Target sequence, a SnoaL-like domain-containing protein from Mesorhizobium: MGSLDIAKEGYEAFSRGDMAKFMALCDDDIEWIYYGSVPWAGSFRGQGEVMRFFGILAGAVEIRAFGPDEFIVSEDDVAVTGRTSAQIRSSGAPYENRWAHFMKMRNGKLARFIGYDTTPLTA

Starting binder sequence, a 93-residue minibinder: PNGVDFEKLRKEIEAILKPIVEKAAKKGDAEELKKFVAKVTEKVPDTIEELIKESEDEEFKIKLRNLRLELGIFLYQLLLELQKKIREKKAAQ

The predicted pose of the binder on its target:
């Protein structure tokens, strides 16, 4: 399964809430780094910490629309741009974000995920 | 949108699922527990997807997609917690 297929399956699994499938695509020692002025920014290593990332994200916003727009692939590297429309749970306010994700594959698994959110969300 | 309190519904579903997964964990096999949770994580989204497909209410669909995500996160976090306990108990013997 190629690098693009792994990335696409990851987004599909996340969108379905299938975390078992999502984490099966990830290396056990996955490095997950997220940048932005957002509560889910940070450095997360391994499956437990990545699940903490998802918990922070889902606790902060209700996702209304999510998806990748464009994929750029070179061997084991995948760069993806996309959008998220959400509602901030604490205030009810809209949150409209454009993001970029950079993935590195190793041995047919996602080994490193680096994400950037452009829209701030302050607590 | 349909008068449904989705936060309450999510908590009720979690309360039903937690003892089922915990019962499977009592067998003491971390890999079999992972297989069991993978099946549950697959079947719950499939049921919710059927409800989404039958609805024309976009707000209701959004609520269901977030419920599906939240339940998926809950199940996998519970799996990791219980696997850790299984492995720690085995290592202490």
């Amino acid at each position: 399964m190629g690098s693009l297929d792994i990335a696409k399956e990851g987004y599909e699994a996340f969108s379905r809430g299938d975390m078992a499938k999502f984490m099966a695509l990830c290396d056990d020692d996955i490095e997950w780094i997220y940048y932005g002025s957002v509560p889910w920014a940070g450095s997360f290593r391994g499956q437990g910490e990545v699940m903490r990332f998802f918990g922070i994200l889902a606790g902060a916003v209700e996702i209304r629309a999510f998806g990748p727009d464009e994929f750029i692939v070179s061997e084991d590297d995948v760069a993806v741009t996309g959008r998220t429309s959400a509602q901030i749970r604490s205030s009810g306010a809209p949150y409209e974000n454009r993001w970029a994700h950079f993935m590195k594959m190793r041995n047919g698994k996602l080994a490193r995920f680096i994400g950037y959110d452009t829209t701030p969300l302050t607590a | 949108p349909n008068g449904v309190d989705f936060e309450k519904l999510r908590k009720e579903i979690e309360a039903i699922l937690k003892p089922i997964v915990e019962k499977a964990a009592k067998k003491g096999d971390a890999e079999e527990l992972k297989k069991f949770v993978a099946k549950v994580t697959e079947k719950v989204p499939d049921t919710i997807e059927e409800l989404i497909k039958e609805s024309e209410d976009e707000e209701f669909k959004i609520k269901l997609r977030n419920l599906r995500l939240e339940l998926g996160i809950f199940l996998y976090q519970l799996l990791l917690e219980l696997q850790k306990k299984i492995r720690e108990k085995k290592a202490a013997q």

The target site has a nonpolar center that includes F14, M19, M23, M51 and F54. Around it lie target S15 to D18, Q47, and a charged edge made of E62, R64 and R89. The binder lays helix 3 across this surface, with a smaller contribution from helix 2.

All structures and effects described here are computational predictions, with no laboratory measurement behind them. Mutations are always in the binder and are made on the working design, the best one so far, which is initially the starting sequence.

## Design 1: position 69

The first mutation is L to I at position 69, where leucine rests against target F14. It is predicted to be strongly deleterious. Isoleucine still meets F14, but binder Q77 loses its hydrogen bond to the backbone of target M51. Branching close to the main chain may shift how the helix sits.

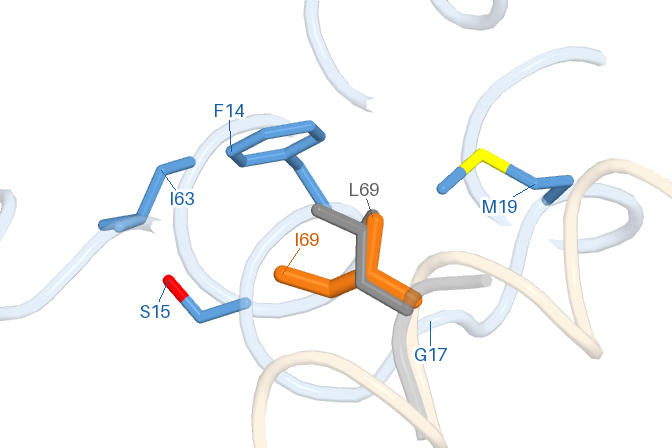
L to I at position 69, with the old side chain gray, the new one orange, and target residues including F14 and M19 blue. These views use one predicted model apiece and draw its polar contacts as dashes; the text follows the consensus of the predictions, so the two can differ.

## Design 2: position 62

I to V at position 62 shortens a side chain lying against target E62 and R64. The design scores far below the working design. The calculation cannot place the binder reliably, so lost packing at this edge is only a possible explanation.

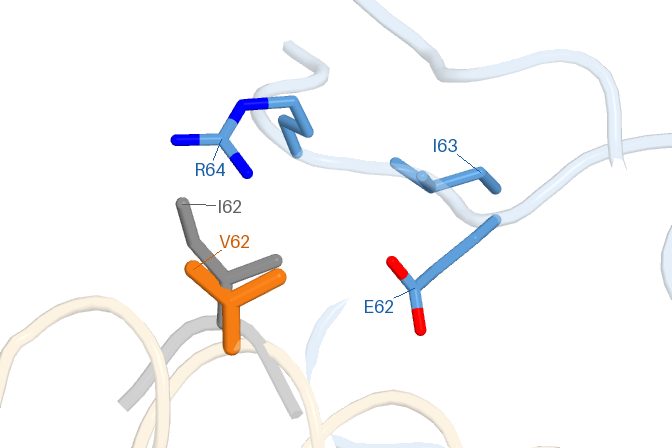
I to V at position 62, beside target E62, I63 and R64.

## Design 3: positions 46 and 80

D to L at position 46 is paired with L to Y at position 80. The aspartate has no consistent target partner, while the original leucine touches target Q47. The calculation disfavors the pair. Position 46 stays unengaged, and the tyrosine hydrogen-bonds to target Q47 and reaches G48 and M51. Binder R68 picks up target G17, but binder I73 loses target M19, suggesting that contacts at the rim come at the expense of central packing.

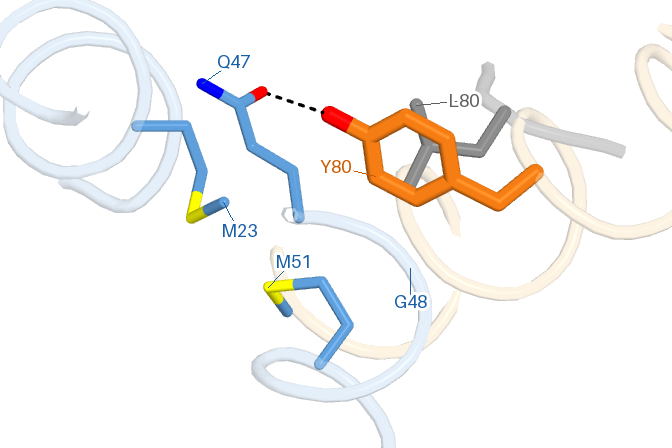
L to Y at position 80, near target Q47, G48 and M51.

## Design 4: positions 70 and 76

This design combines E to D at position 70 with Y to H at position 76. The glutamate forms a salt bridge with target R89; the tyrosine covers target M19, A20, M23 and M51 and hydrogen-bonds to Q47. Together the mutations are strongly disfavored. Aspartate keeps the bridge, histidine keeps the nonpolar partners, and binder L69 gains target G17. The bond to Q47 disappears, a plausible cause, though the shorter acid may also matter.

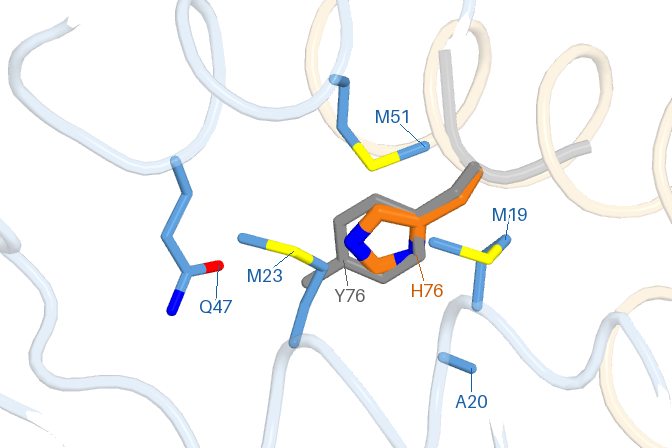
Y to H at position 76, among target M19, M23, Q47 and M51.

## Design 5: positions 41 and 70

T to Q at position 41 alters a contact with target D18 and A20, and E to M at position 70 replaces the partner of target R89. The net effect is predicted to be neutral, and neither mutation is kept. Glutamine only grazes target M19 and A20, methionine lies against target A58 and R89, and binder I73 loses target M51. The new packing may offset the missing salt bridge.

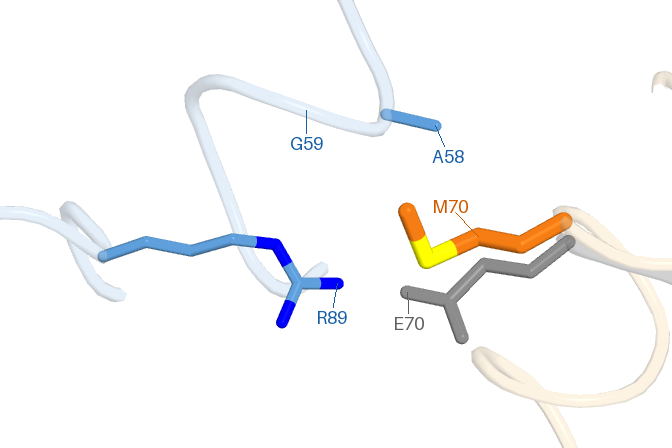
E to M at position 70, with target A58, G59 and R89.

## Design 6: positions 63 and 76

Here K to H at position 63 accompanies Y to G at position 76. The lysine lies along target E62 in a salt bridge, and the tyrosine spans the target's methionine patch (M19, M23 and M51) and Q47. The calculation heavily disfavors this design. Histidine offers E62 a hydrogen bond in place of the bridge, and glycine scarcely reaches M23 and M51. Removing the ring probably uncovers the patch, and glycine may also loosen the helix.

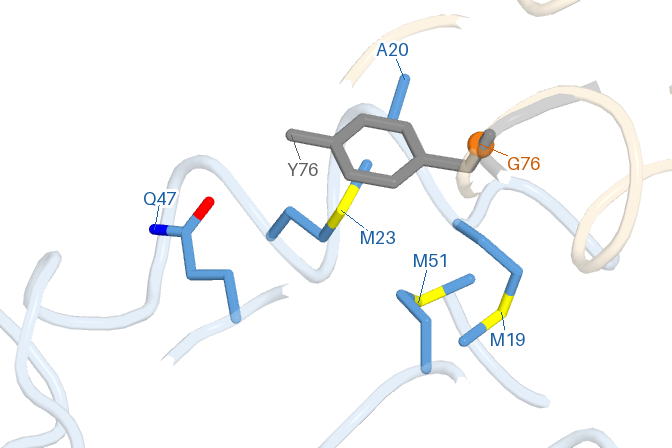
Y to G at position 76, facing target M19, M23, Q47 and M51.

## Design 7: positions 63 and 80

The mutations are K to S at position 63, the partner of target E62, and L to R at position 80, which touches target Q47. The result falls far below the working design, and no dependable binding arrangement emerges. Serine cannot form the salt bridge and arginine adds a long, charged side chain, but their effects cannot be separated.

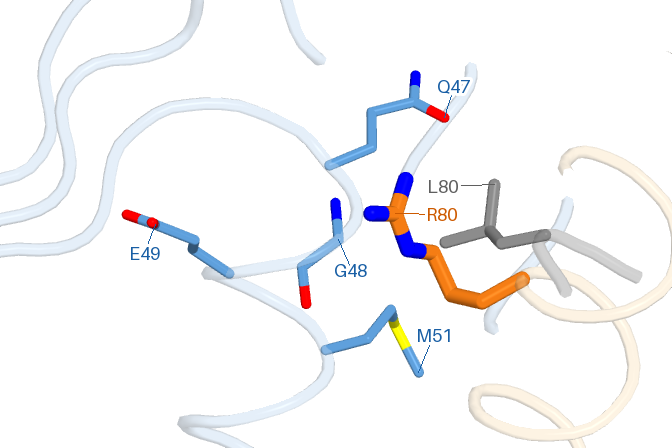
L to R at position 80, overlaid on the working design's pose near target Q47, G48, E49 and M51.

## Design 8: position 62

I to F at position 62 puts a ring where isoleucine meets target E62 and R64. A large deleterious effect is predicted. Phenylalanine keeps both partners and adds target I63 and Q87, while binder K63 loses its packing against target E62. Since valine also fares poorly, this spot seems to suit isoleucine's particular size and shape.

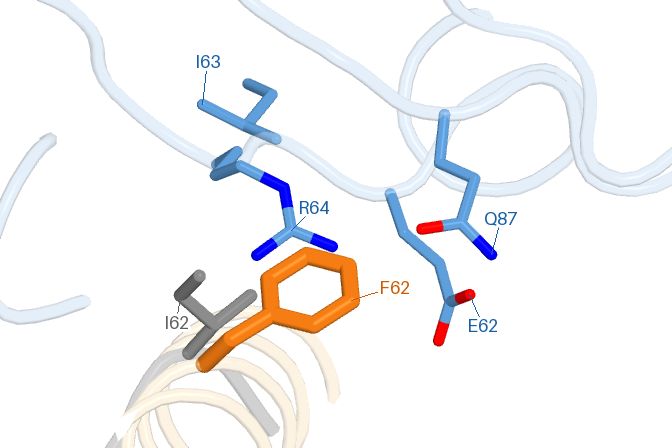
I to F at position 62, with target E62, I63, R64 and Q87.

## Design 9: position 66

N to F at position 66 replaces an asparagine that sits against target E62 and I63 and hydrogen-bonds to the I63 backbone. The mutation is strongly disfavored, and the binder's placement becomes uncertain. A likely reason is that exposed strand backbone needs a polar partner, which a phenyl ring cannot supply.

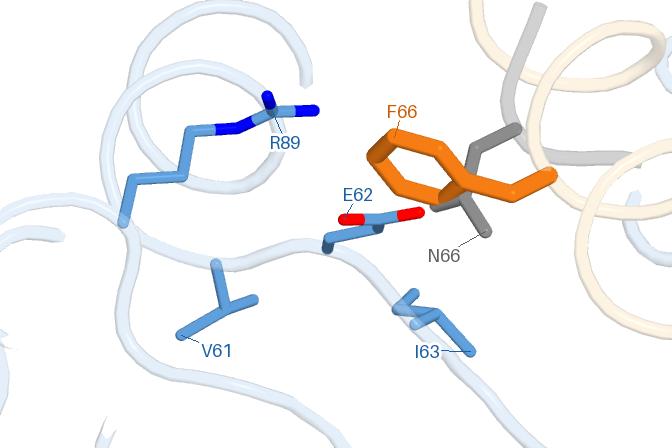
N to F at position 66, near target V61, E62, I63 and R89.

## Design 10: positions 46 and 72

D to E at position 46 comes with G to V at position 72. The aspartate makes no lasting target contact, and the glycine just brushes target G17 and M19. This design scores far below the working design and yields no trustworthy model of the complex. Valine may obstruct the helix's close approach, although that mutation is not tested alone.

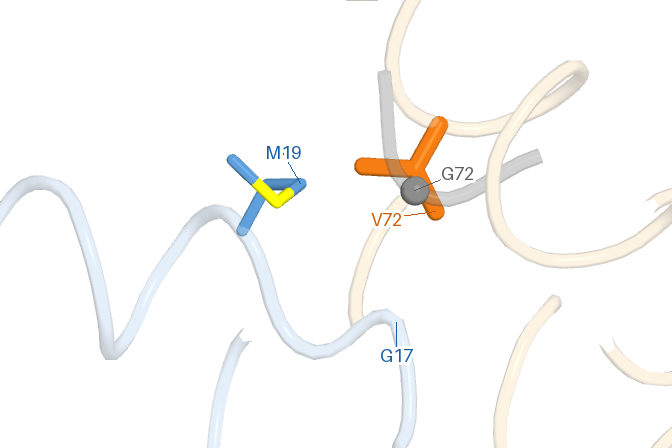
G to V at position 72, opposite target G17 and M19.

## Design 11: positions 45 and 76

P to S at position 45 is joined by Y to L at position 76. The proline lightly touches target R16, while the tyrosine covers the target's methionine patch and A20 and bonds to Q47. The pair is predicted to be highly deleterious. Serine remains marginal, and leucine keeps the methionines but loses A20 and Q47. Binder L69 gains target G17 and M19, while binder R68 loses its bond to the target S15 backbone. The missing hydrogen bonds may outweigh the added packing.

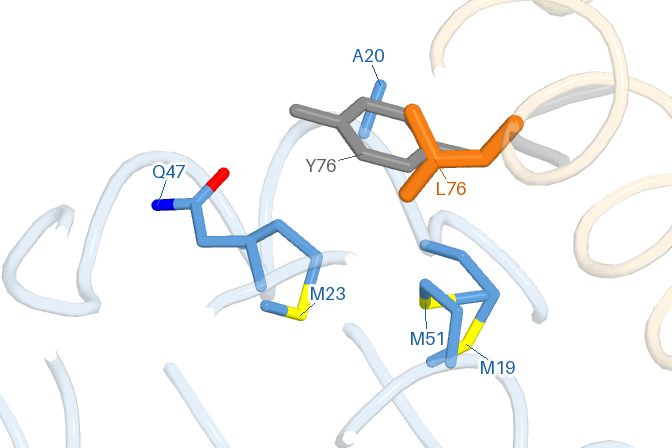
Y to L at position 76, among target M19, A20, M23, Q47 and M51.

## Design 12: positions 68 and 73

This design carries R to H at position 68 and I to T at position 73. The arginine hydrogen-bonds to the backbone of target S15 and R16, and the isoleucine nestles among target M19, M51 and F54. The calculation strongly disfavors the combination and settles on no reliable pose. Histidine probably lacks arginine's reach, and threonine brings a hydroxyl to a nonpolar surface; either could be responsible.

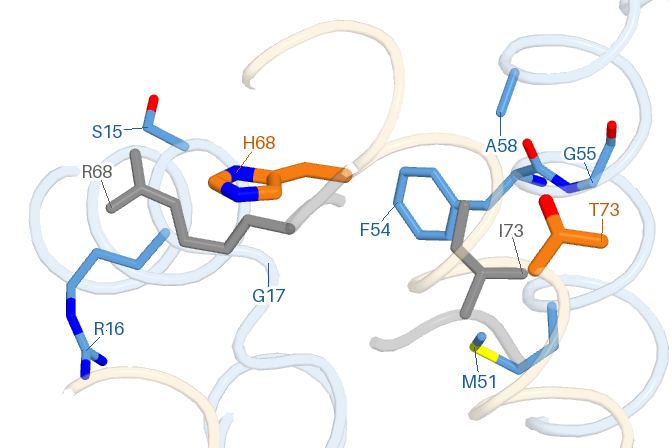
R to H at position 68 and I to T at position 73, overlaid on the working design's pose near target S15, R16, M51 and F54.

## Design 13: positions 73 and 77

I to M at position 73 is tested with Q to T at position 77. The isoleucine contacts target M19, M51 and F54, and the glutamine leans on M51 and bonds to its backbone. The design lands far below the working design. Methionine retains those partners and adds target A58, but threonine hardly reaches M51. That loss, threonine's poor helix propensity or methionine's flexibility could explain the drop.

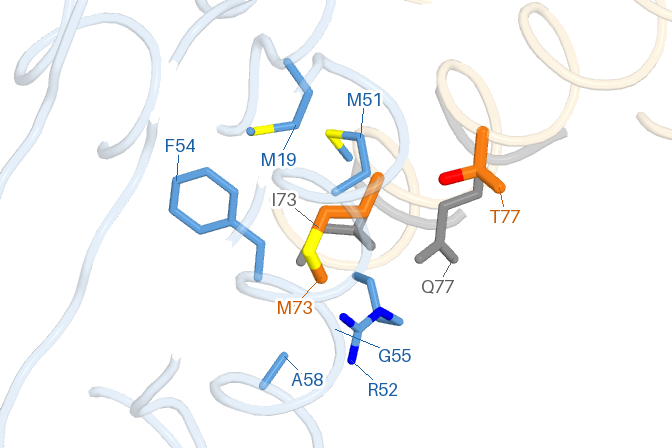
I to M at position 73 and Q to T at position 77, with target M19, M51, F54 and A58.

## Design 14: positions 41 and 69

T to S at position 41 is combined with L to F at position 69. The threonine touches target D18 and A20, and the leucine touches target F14. The pair is predicted to be beneficial, and this becomes the working design. Phenylalanine spans target F14, M19, F54 and A58, whereas serine only skims D18 and A20. Binder Y76 gains packing against target Q47, and binder Q77 loses its bond to the target M51 backbone. Fuller coverage of the nonpolar center by the ring is the likely reason, though neither mutation is isolated.

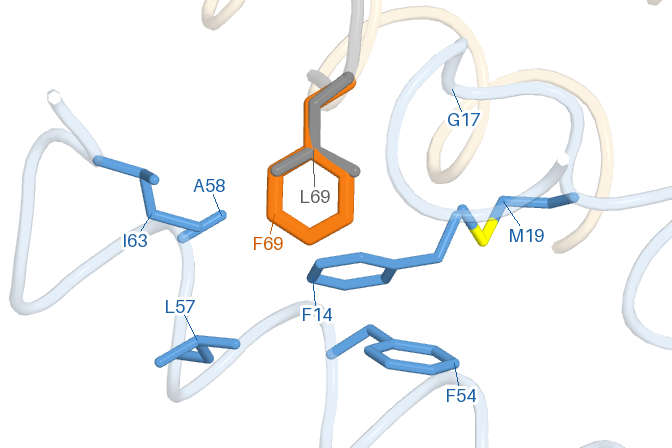
L to F at position 69, among target F14, M19, F54 and A58.

## Design 15: position 76

Y to F at position 76 removes the hydroxyl that bonds to target Q47 from the ring covering the methionine patch. The design scores far below the new working design. Phenylalanine preserves every packing partner and loses only the hydrogen bond. Histidine, glycine and leucine also lack that bond, so it appears to be an important part of what tyrosine provides.

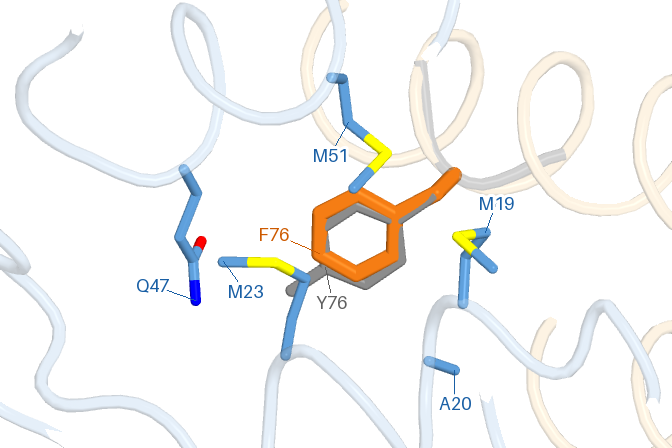
Y to F at position 76, with target M19, M23, Q47 and M51.

## Design 16: position 45

P to V at position 45 changes a helix 2 residue in faint contact with target R16 and G17. The calculation favors the mutation, and it is carried forward. Valine settles against target R16 and D18, and binder F69 now also reaches target L57 and I63. The benefit may come from direct packing, or from a backbone adjustment that seats the ring more deeply once proline is gone.

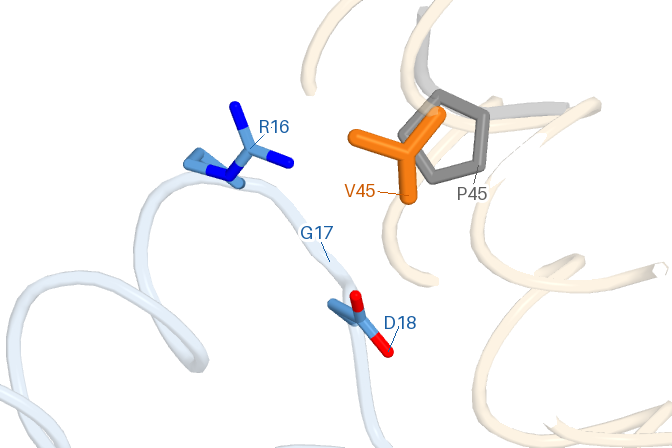
P to V at position 45, beside target R16, G17 and D18.

## Design 17: position 7

E to D at position 7 shortens a helix 1 residue with no persistent target contact. The mutation is predicted to be neutral and is not retained. Aspartate likewise stays clear of the target, and preserving the charge away from the site probably changes little.

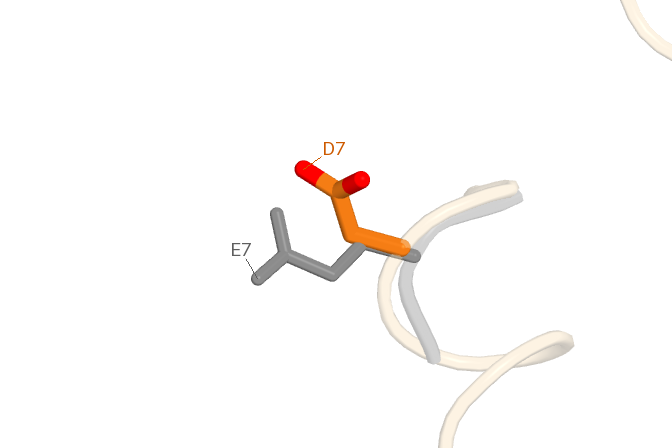
E to D at position 7, with no target residue close enough to be drawn.

## The resulting binder

Design 16 is the best overall and scores far above the start. It carries T to S at position 41, P to V at position 45 and L to F at position 69, and its interface is predicted with confidence.

Final binder sequence: PNGVDFEKLRKEIEAILKPIVEKAAKKGDAEELKKFVAKVSEKVVDTIEELIKESEDEEFKIKLRNLRFELGIFLYQLLLELQKKIREKKAAQ

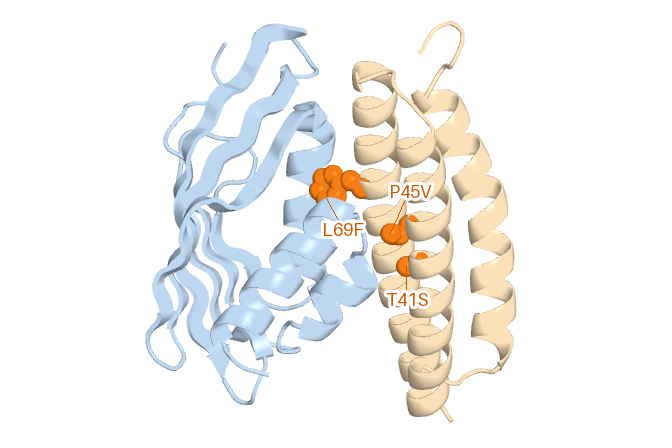
The final complex, with the target pale blue, the binder pale orange, and side chains that differ from the start as orange spheres.

The predictions favor a helix that fills the target's nonpolar center and makes specific polar contacts around it. At the center, they favor an aromatic ring at binder position 69, against target F14, M19 and F54, and retain isoleucine beside it at 73. Binder position 76 calls for tyrosine, whose ring covers the methionines while its hydroxyl reaches target Q47. On helix 2, a small nonpolar valine at 45 is preferred to proline.

Around the rim, the favored binder keeps I62 against target E62 and R64, and uses N66 and R68 to hydrogen-bond to target backbone. It also keeps K63 paired with target E62, Q77 on target M51 and L80 on target Q47, although positions 63, 68, 73, 77 and 80 are tested only in double mutants. The salt bridge from binder position 70 appears replaceable.

The predictions argue against losing the hydroxyl at 76, placing isoleucine at 69, resizing the side chain at 62, putting a nonpolar ring at 66 and, less certainly, adding bulk at 72. Extra contacts at the rim are not necessarily favored when they disturb existing packing.